# Fitting a nanobody to an acidic helical face

How do you grip a surface that mixes negative charge with oily patches? Acidic side chains are comfortable in water, and a binder that covers them must offer something in return. Hydrophobic ones need a partner of matching shape. The target here, a YCII-related domain-containing protein from an unclassified Leucobacter, poses both problems on one helical face.

All structures and binding effects here are computed rather than measured, and may be mistaken.

Target sequence: MRYLLLWHTDENELRERSPEWHEEIAAFLTRFEDELASTSELEWTEVLAPEAQAVMVGPGPVARDRDPAIEGKPLGRVWAVRAETRDRVVELASELAGELDAWIEVRAALPGSQRP

Starting binder, a 125-residue nanobody: QVQLVESGGGVVQTGDSLMLSCTVSGHISNILRVGWFRQTPRKQREFVAAIFWRTGFAIYGNSVKGRFTVSRDNAKNMVYLRMNSLKPEDTAVYFCAVRLKGRGFGDDEDSYDYWGQGTQVTVSS

The predicted pose of the binder on its target:
Amino acid sequence: MRYLLLWHTDENELRERSPEWHEEIAAFLTRFEDELASTSELEWTEVLAPEAQAVMVGPGPVARDRDPAIEGKPLGRVWAVRAETRDRVVELASELAGELDAWIEVRAALPGSQRP
Amino acid sequence: QVQLVESGGGVVQTGDSLMLSCTVSGHISNILRVGWFRQTPRKQREFVAAIFWRTGFAIYGNSVKGRFTVSRDNAKNMVYLRMNSLKPEDTAVYFCAVRLKGRGFGDDEDSYDYWGQGTQVTVSS
């Protein structure tokens, strides 16, 4: 079954983390992604551009910048994983949450809700 | 610089319950999870169970799922292994171990950084 692991980031907080923290996290995420790929559990992953580059497009002819006071923390990273059980995906999310010191949202991808 | 001390081992009968304790001390700020392993004289260490330090999410080896429960007491920095419905095959030295952040994944003993000295559990027929 497919799941998305979602990290909604506080960009100001990340900017204030030490260079050493950023190096350690980059190394961890590389190992995390490589290990999941080696077991065929990682389907894809993305790092999204900064929130300042996001645009909100309304149902009318209106567009505006994204405002975290309205929309909440922006999505910063996504991992699409295949796991046999919900317990396995919660285990993976717990690894991320512990290493990143952050909440990780876990969402199942439903059949037929995928790309056209 | 993490120290681990197991306690609670002993000799019990088939079908009995036993609770092991692991006291965790030292520099605990980077702990990701605490695991329990067991070893018989003729085999490699076998993963038994683990608990994520911050979330309390627990994972179990197939041979003990449904019989063993791992839990923690954050105020005391202790992790417990409650073993129910014990069998002679559960006879082993039981170790607690700590995995720090940044070490990778899996239940292999190689992914754990600090180990206790072990406590013997013997299950009689």
């Amino acid at each position: 079954m497919r799941y998305l692991l979602l990290w909604h980031t506080d960009e100001n907080e990340l900017r204030e983390r030490s260079p050493e923290w950023h190096e350690e996290i980059a190394a961890f995420l590389t190992r995390f992604e490589d290990e999941l790929a080696s077991t065929s559990e990682l389907e894809w992953t993305e790092v999204l551009a900064p929130e300042a580059q996001a645009v909100m497009v309304g149902p009318g002819p209106v567009a505006r910048d994204r405002d975290p006071a309205i929309e909440g923390k922006p999505l910063g990273r996504v991992w699409a994983v295949r796991a046999e059980t919900r317990d396995r995906v919660v285990e993976l999310a717990s690894e991320l949450a512990g290493e990143l010191d952050a909440w990780i949202e876990v969402r199942a991808a439903l059949p037929g809700s995928q790309r056209p | 610089q993490v120290q681990l001390v197991e306690s609670g081992g002993g000799v019990v009968q088939t079908g009995d319950s036993l609770m092991l304790s692991c006291t965790v001390s030292g520099h605990i700020s980077n702990i990701l999870r605490v695991g329990w392993f067991r070893q018989t004289p003729r085999k490699q260490r076998e993963f038994v169970a683990a608990i994520f330090w911050r979330t309390g999410f627990a994972i179990y080896g197939n041979s003990v799922k449904g019989r063993f429960t791992v839990s923690r007491d954050n105020a005391k920095n202790m992790v417990y292994l409650r073993m129910n419905s014990l069998k002679p095959e559960d006879t082993a030295v039981y170790f607690c171990a700590v995995r720090l952040k940044g070490r990778g994944f899996g239940d292999d003993e190689d992914s754990y950084d600090y180990w206790g000295q072990g406590t013997q559990v013997t299950v009689s027929s």

Numbering runs sequentially along each chain, not by an antibody scheme.

In the starting model, the binder's three loops share the work. In CDR1, L32 rests on target G98 and R33 forms a salt bridge with target E95. CDR2 lays F52, F57 and I59 along the target stretch from D87 to E95. In CDR3, R99 also pairs with target E95, while F105 meets target F32, E35 and E95. Each round starts from the best design so far and is judged against it.

## CDR2 and its neighbors

Round 1. Does F52→H + R99→F + R103→H damage binding to the target?

Prediction: It does; binding suffers. Binder F52 covered target E91, S94 and E95, R99 paired with E95, and R103 only grazed R31 and E99. The variant has no reliable docked position. Losing a salt bridge and a nonpolar ring together could explain that, but the substitutions cannot be judged separately. The starting design stays.

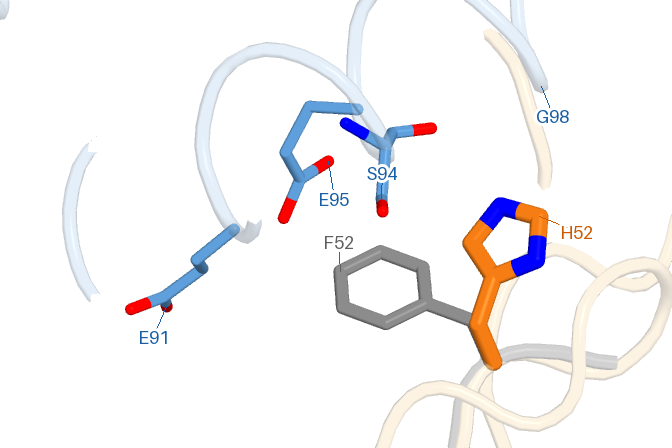
F52→H laid onto the earlier pose near target E91, S94 and E95, with the old side chain gray, the new one orange and target residues blue. Throughout, dashed lines are the polar contacts of just the one model drawn; the text counts only contacts that most of the models share.

Round 2. Does binding survive T55→V intact?

Prediction: Yes, and it improves. Binder T55 brushed target S94, and valine brushes A97 as well. Replacing a hydroxyl with a methyl may suit that small nonpolar neighbor, though such light contacts explain little. V55 is carried forward.

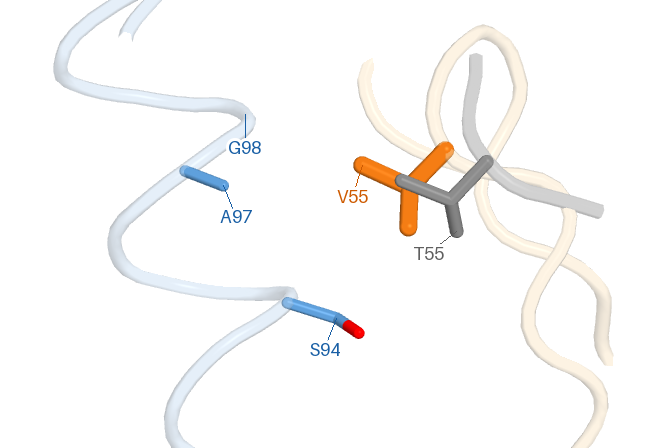
T55→V beside target S94, A97 and G98.

## CDR3 and CDR1 across the helices

Round 3. Is G102→W + F105→N + D107→R a gain-of-affinity combination?

Prediction: No, it reduces affinity sharply. Binder G102 made backbone hydrogen bonds to target R31 and E99, F105 lay against F32, E35, L92 and E95, and D107 sat near the like-charged E91. Reversing that charge looks sensible, yet the complex can no longer be modelled with confidence. Polar asparagine in a partly oily site is one suspect. None of the three is kept.

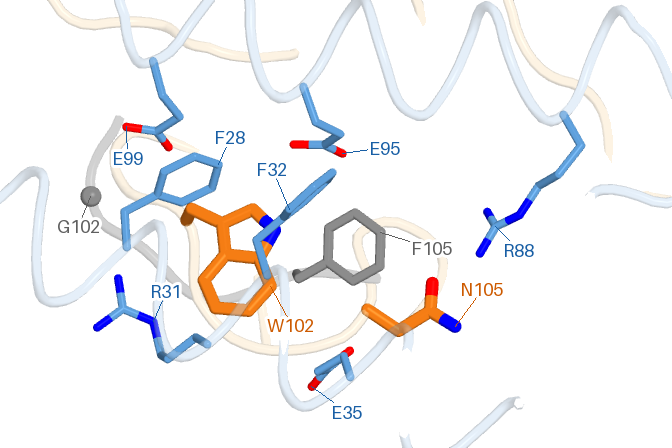
G102→W and F105→N laid onto the earlier pose near target R31, F32, E35 and E99.

Round 4. Does L32→N damage binding?

Prediction: It does, severely. Binder L32 rested on target G98, and with asparagine there no dependable pose emerges. Glycine leaves the helix surface exposed, and a nonpolar side chain probably covers it better than an amide that must shed water. Leucine stays.

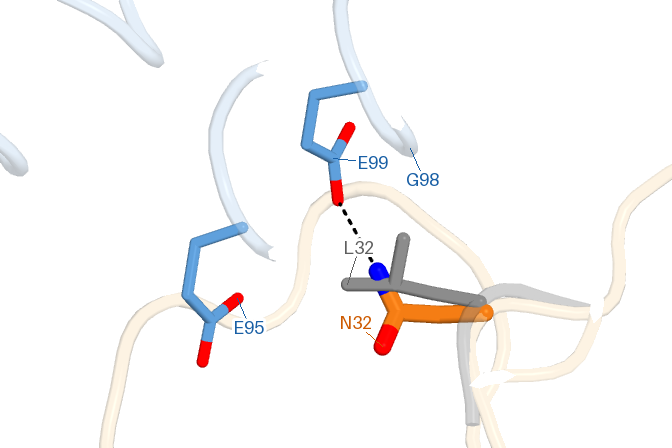
L32→N near target E95, G98 and E99.

Round 5. Does binding survive L32→I + G102→R + F105→I intact?

Prediction: No, it weakens greatly. The binder's isoleucines keep hydrophobic character at the positions facing target G98 and F32. Arginine brings a positive charge to a residue whose backbone bonded to target R31, also positive, and E99. With the new placement uncertain, this round cannot single out a cause, and the set is dropped.

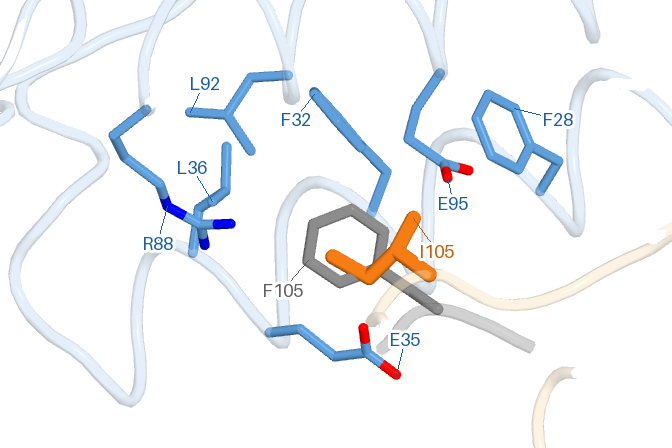
F105→I among target F28, F32, E35 and L36.

## The aromatic face of CDR2

Round 6. Does F52→R + K101→R + G102→F bring a gain in affinity?

Prediction: No, affinity falls steeply. Arginine might seem a natural partner for target E91 and E95, but it replaces a flat ring that lay across them. Binder K101 only skimmed target G98 and E99, while G102 bonded through its backbone. No convincing pose shows what their replacements do, and all three are discarded.

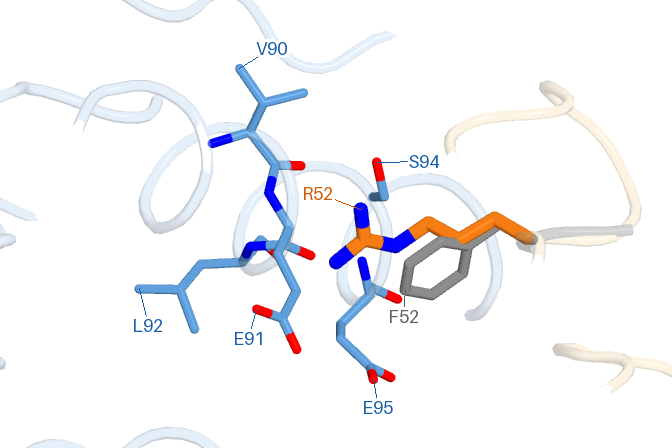
F52→R laid onto the earlier pose over target E91, S94 and E95.

Round 7. Does L32→N + F52→R + G102→F harm binding?

Prediction: It does; binding suffers badly. The binder gives up its nonpolar cover over both target G98 and the E91 to E95 stretch, and finds no trustworthy docking. L32→N was already harmful alone, so we learn little about the other two. The best design so far stands.

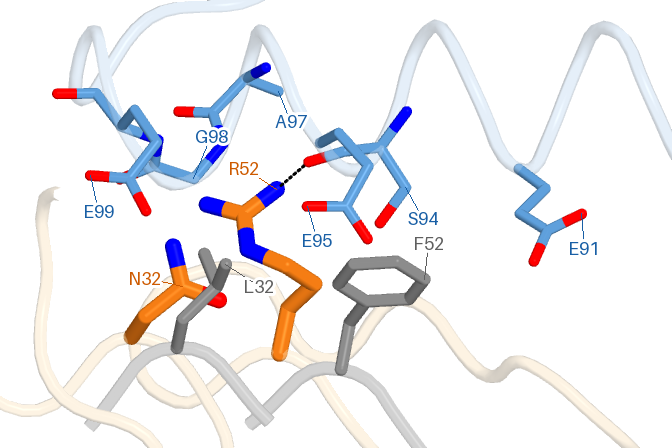
F52→R and L32→N along target E91, S94, E95 and G98.

Round 8. Does binding come through F52→R + I59→Y + R103→M intact?

Prediction: No, it is much weaker. Binder F52 and I59 both leaned on target E91, whereas R103 was peripheral. The variant's position is again unresolved. Every design with R52 has fared poorly, which casts suspicion on arginine there without isolating it. Nothing is carried forward.

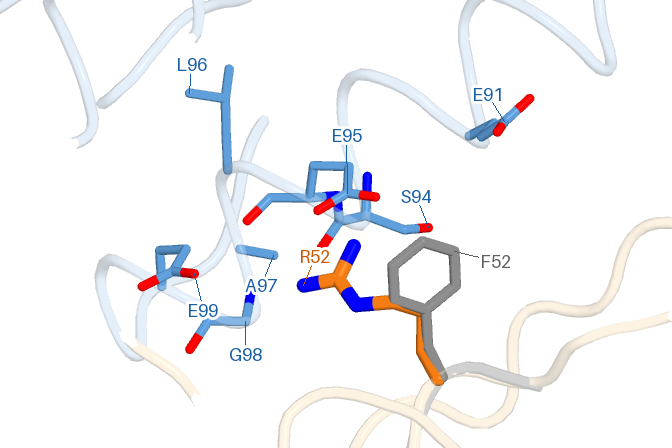
F52→R laid onto the earlier pose beside target E91, S94 and E95.

Round 9. Is V55→W + F57→K + F105→Y a gain-of-affinity combination?

Prediction: No, it cuts affinity heavily. A large ring replaces binder V55 beside target S94 and A97, lysine replaces the ring covering target D87, V90 and E91, and binder position 105 gains a hydroxyl. Crowding or lost hydrophobic contact could be responsible, but there is no firm pose to check. The set is rejected.

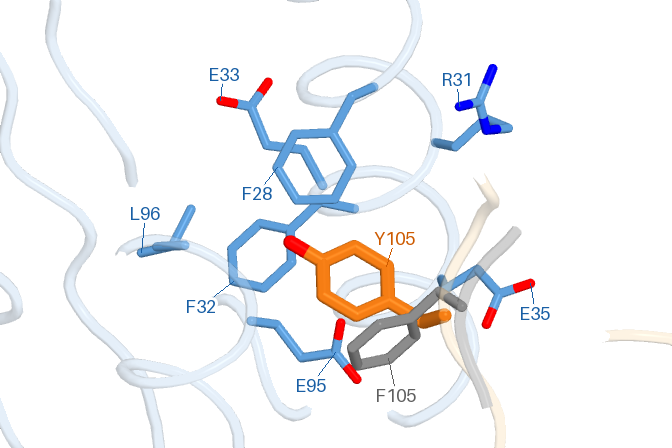
F105→Y laid onto the earlier pose near target F28, F32 and E35.

## The CDR1 contacts and the hydrophobic patch

Round 10. Does L32→I + F105→I + D113→S damage binding?

Prediction: It doesn't; binding improves. Binder I32 keeps the contact with target G98 and adds E99. Binder I105 retains target F32, E35 and E95, loses L92, and gains a backbone hydrogen bond to E35. Position 113 has no lasting target contact before or after.

All three are kept, with the credit undivided. Both isoleucines also appeared in round 5, so G102→R is the likely problem there, although D113→S differs too.

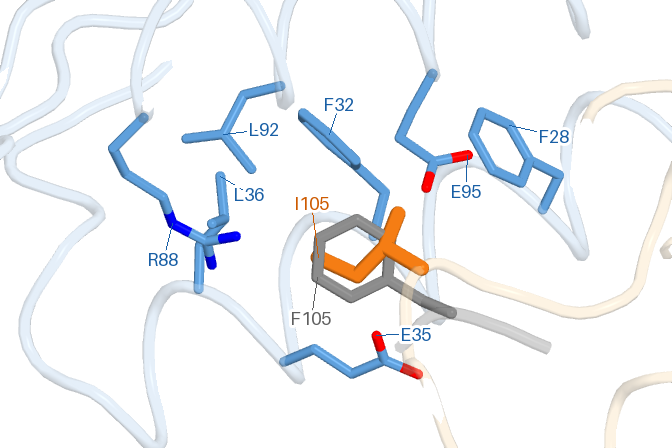
F105→I facing target F28, F32, E35, L36 and E95.

Round 11. Does binding survive R33→K intact?

Prediction: Yes, and it improves. In the best design so far, binder R33 bridges to both target E91 and E95. Lysine pairs only with E95, while binder V55 settles more firmly against target S94. The slimmer side chain may let the loops seat better, which would matter more than the lost salt bridge. K33 is retained.

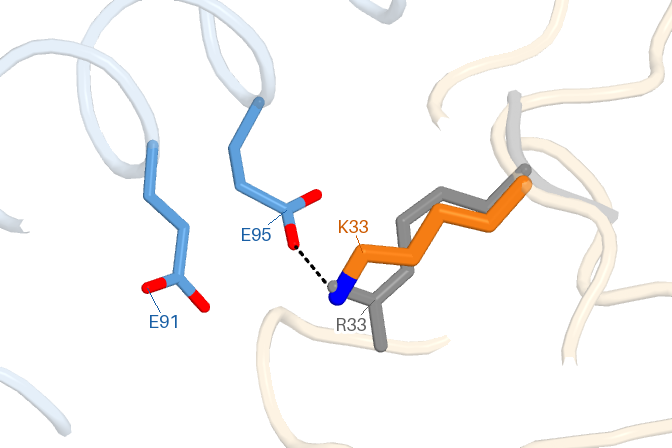
R33→K beside target E91 and E95.

## The CDR2 turn and the CDR3 tip

Round 12. Is R54→H + V55→N + G102→W a gain-of-affinity combination?

Prediction: Yes, affinity improves. Binder R54 had a salt bridge to target D101. Histidine instead nestles against target S94, A97 and G98, hydrogen bonding to the backbone of S94 and G98. Binder N55 turns valine's contact with S94 into a hydrogen bond. Binder W102 preserves the backbone bonds to target R31 and E99, and lays its ring against E24, I25 and E99.

All three go forward, and any could contribute. W102 was also part of round 3, a reminder that a losing combination does not condemn each member.

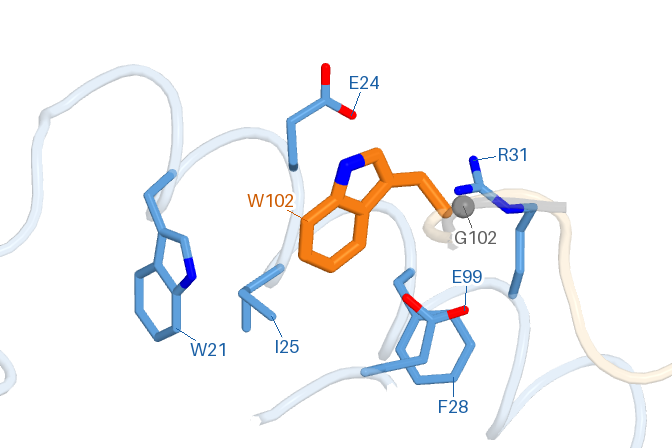
G102→W near target E24, I25, R31 and E99.

Round 13. Does G104→R damage binding?

Prediction: It doesn't; binding is about the same. Binder G104 lightly touched target F28, R31, E35 and E95. Arginine makes fuller contact with E35, but binder W102 loses its packing against target I25 and E99, and I105 loses its packing against E35. The gain and losses seem to cancel, and glycine stays.

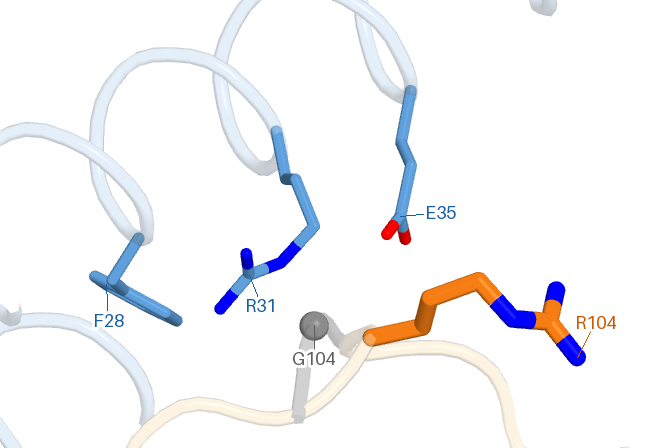
G104→R beside target F28, R31 and E35.

Round 14. Does binding survive F52→Y intact?

Prediction: No, it weakens. Tyrosine keeps the binder's contacts with target E91, S94 and E95 and even adds a hydrogen bond to E95, so the contacts alone do not explain the loss. Perhaps burying the hydroxyl costs more than the bond repays. That would fit the poor showing of designs with polar histidine or arginine here. F52 remains.

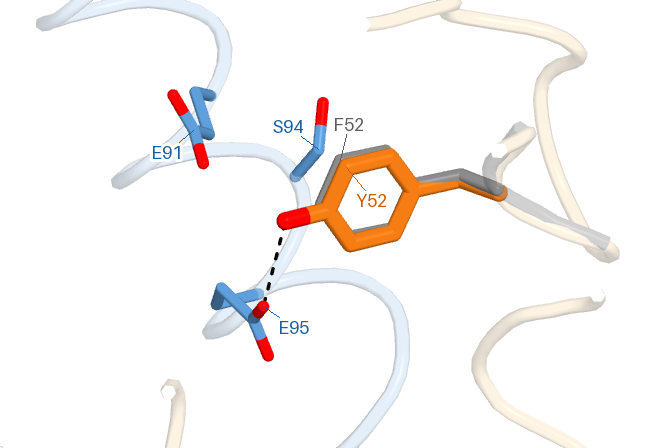
F52→Y over target E91, S94 and E95.

Round 15. Is W102→Y a gain-of-affinity substitution?

Prediction: No, affinity is essentially unchanged. The binder's tyrosine still reaches target E24 and I25 and keeps the backbone bonds to R31 and E99, giving up only the packing against E99. Either ring appears adequate, and tryptophan is kept.

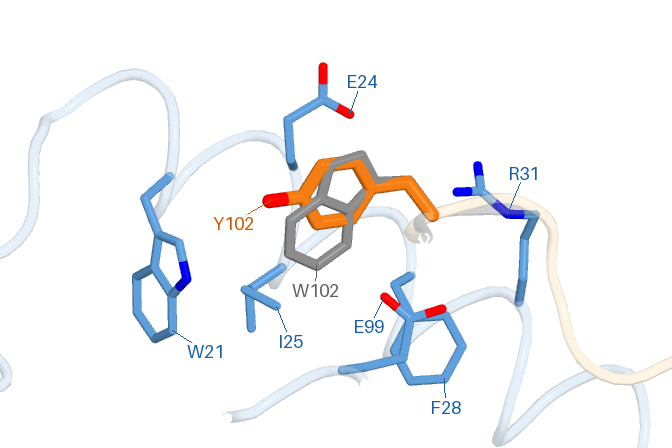
W102→Y near target E24, I25, R31 and E99.

## The whole interface

The best design overall comes from round 12. It carries L32→I + R33→K + R54→H + T55→N + G102→W + F105→I + D113→S, has a confidently modelled interface, and is predicted to bind far better than the start.

Final sequence: QVQLVESGGGVVQTGDSLMLSCTVSGHISNIIKVGWFRQTPRKQREFVAAIFWHNGFAIYGNSVKGRFTVSRDNAKNMVYLRMNSLKPEDTAVYFCAVRLKWRGIGDDEDSYSYWGQGTQVTVSS

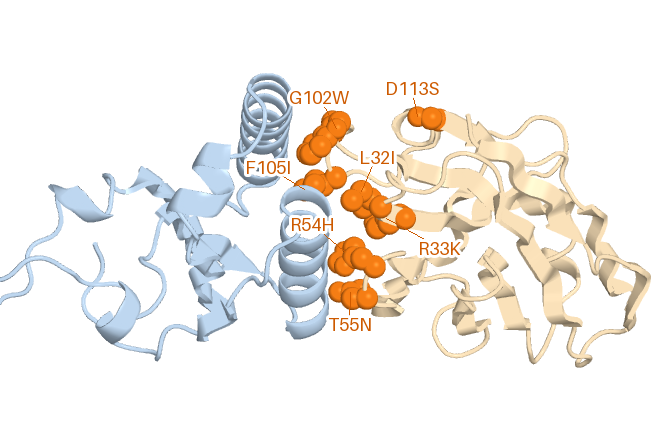
The final complex, with the target pale blue, the binder pale orange and side chains that differ from the start as orange spheres.

## What this target wants

The predictions favor nonpolar cover along the target's acidic helix: binder F52, F57 and I59 around E91, and an aliphatic residue at binder position 32 over G98. Target E95 takes salt bridges from binder K33 and R99, with lysine preferred at 33. At the CDR2 turn, the favored design hydrogen bonds to target S94 and G98 through H54, helped at S94 by N55.

In CDR3, the models favor tryptophan or tyrosine at 102, reaching target E24 and I25 with the backbone bonds to R31 and E99 preserved. I105 supplies a hydrophobic side chain for target F28, F32 and L36.

The clearest things to avoid are asparagine at binder position 32 and tyrosine at 52. Arginine at 52 or 102 is suspect, though only tried in combination. On this acidic face, an extra positive charge or hydrogen bond is no guarantee of better predicted binding.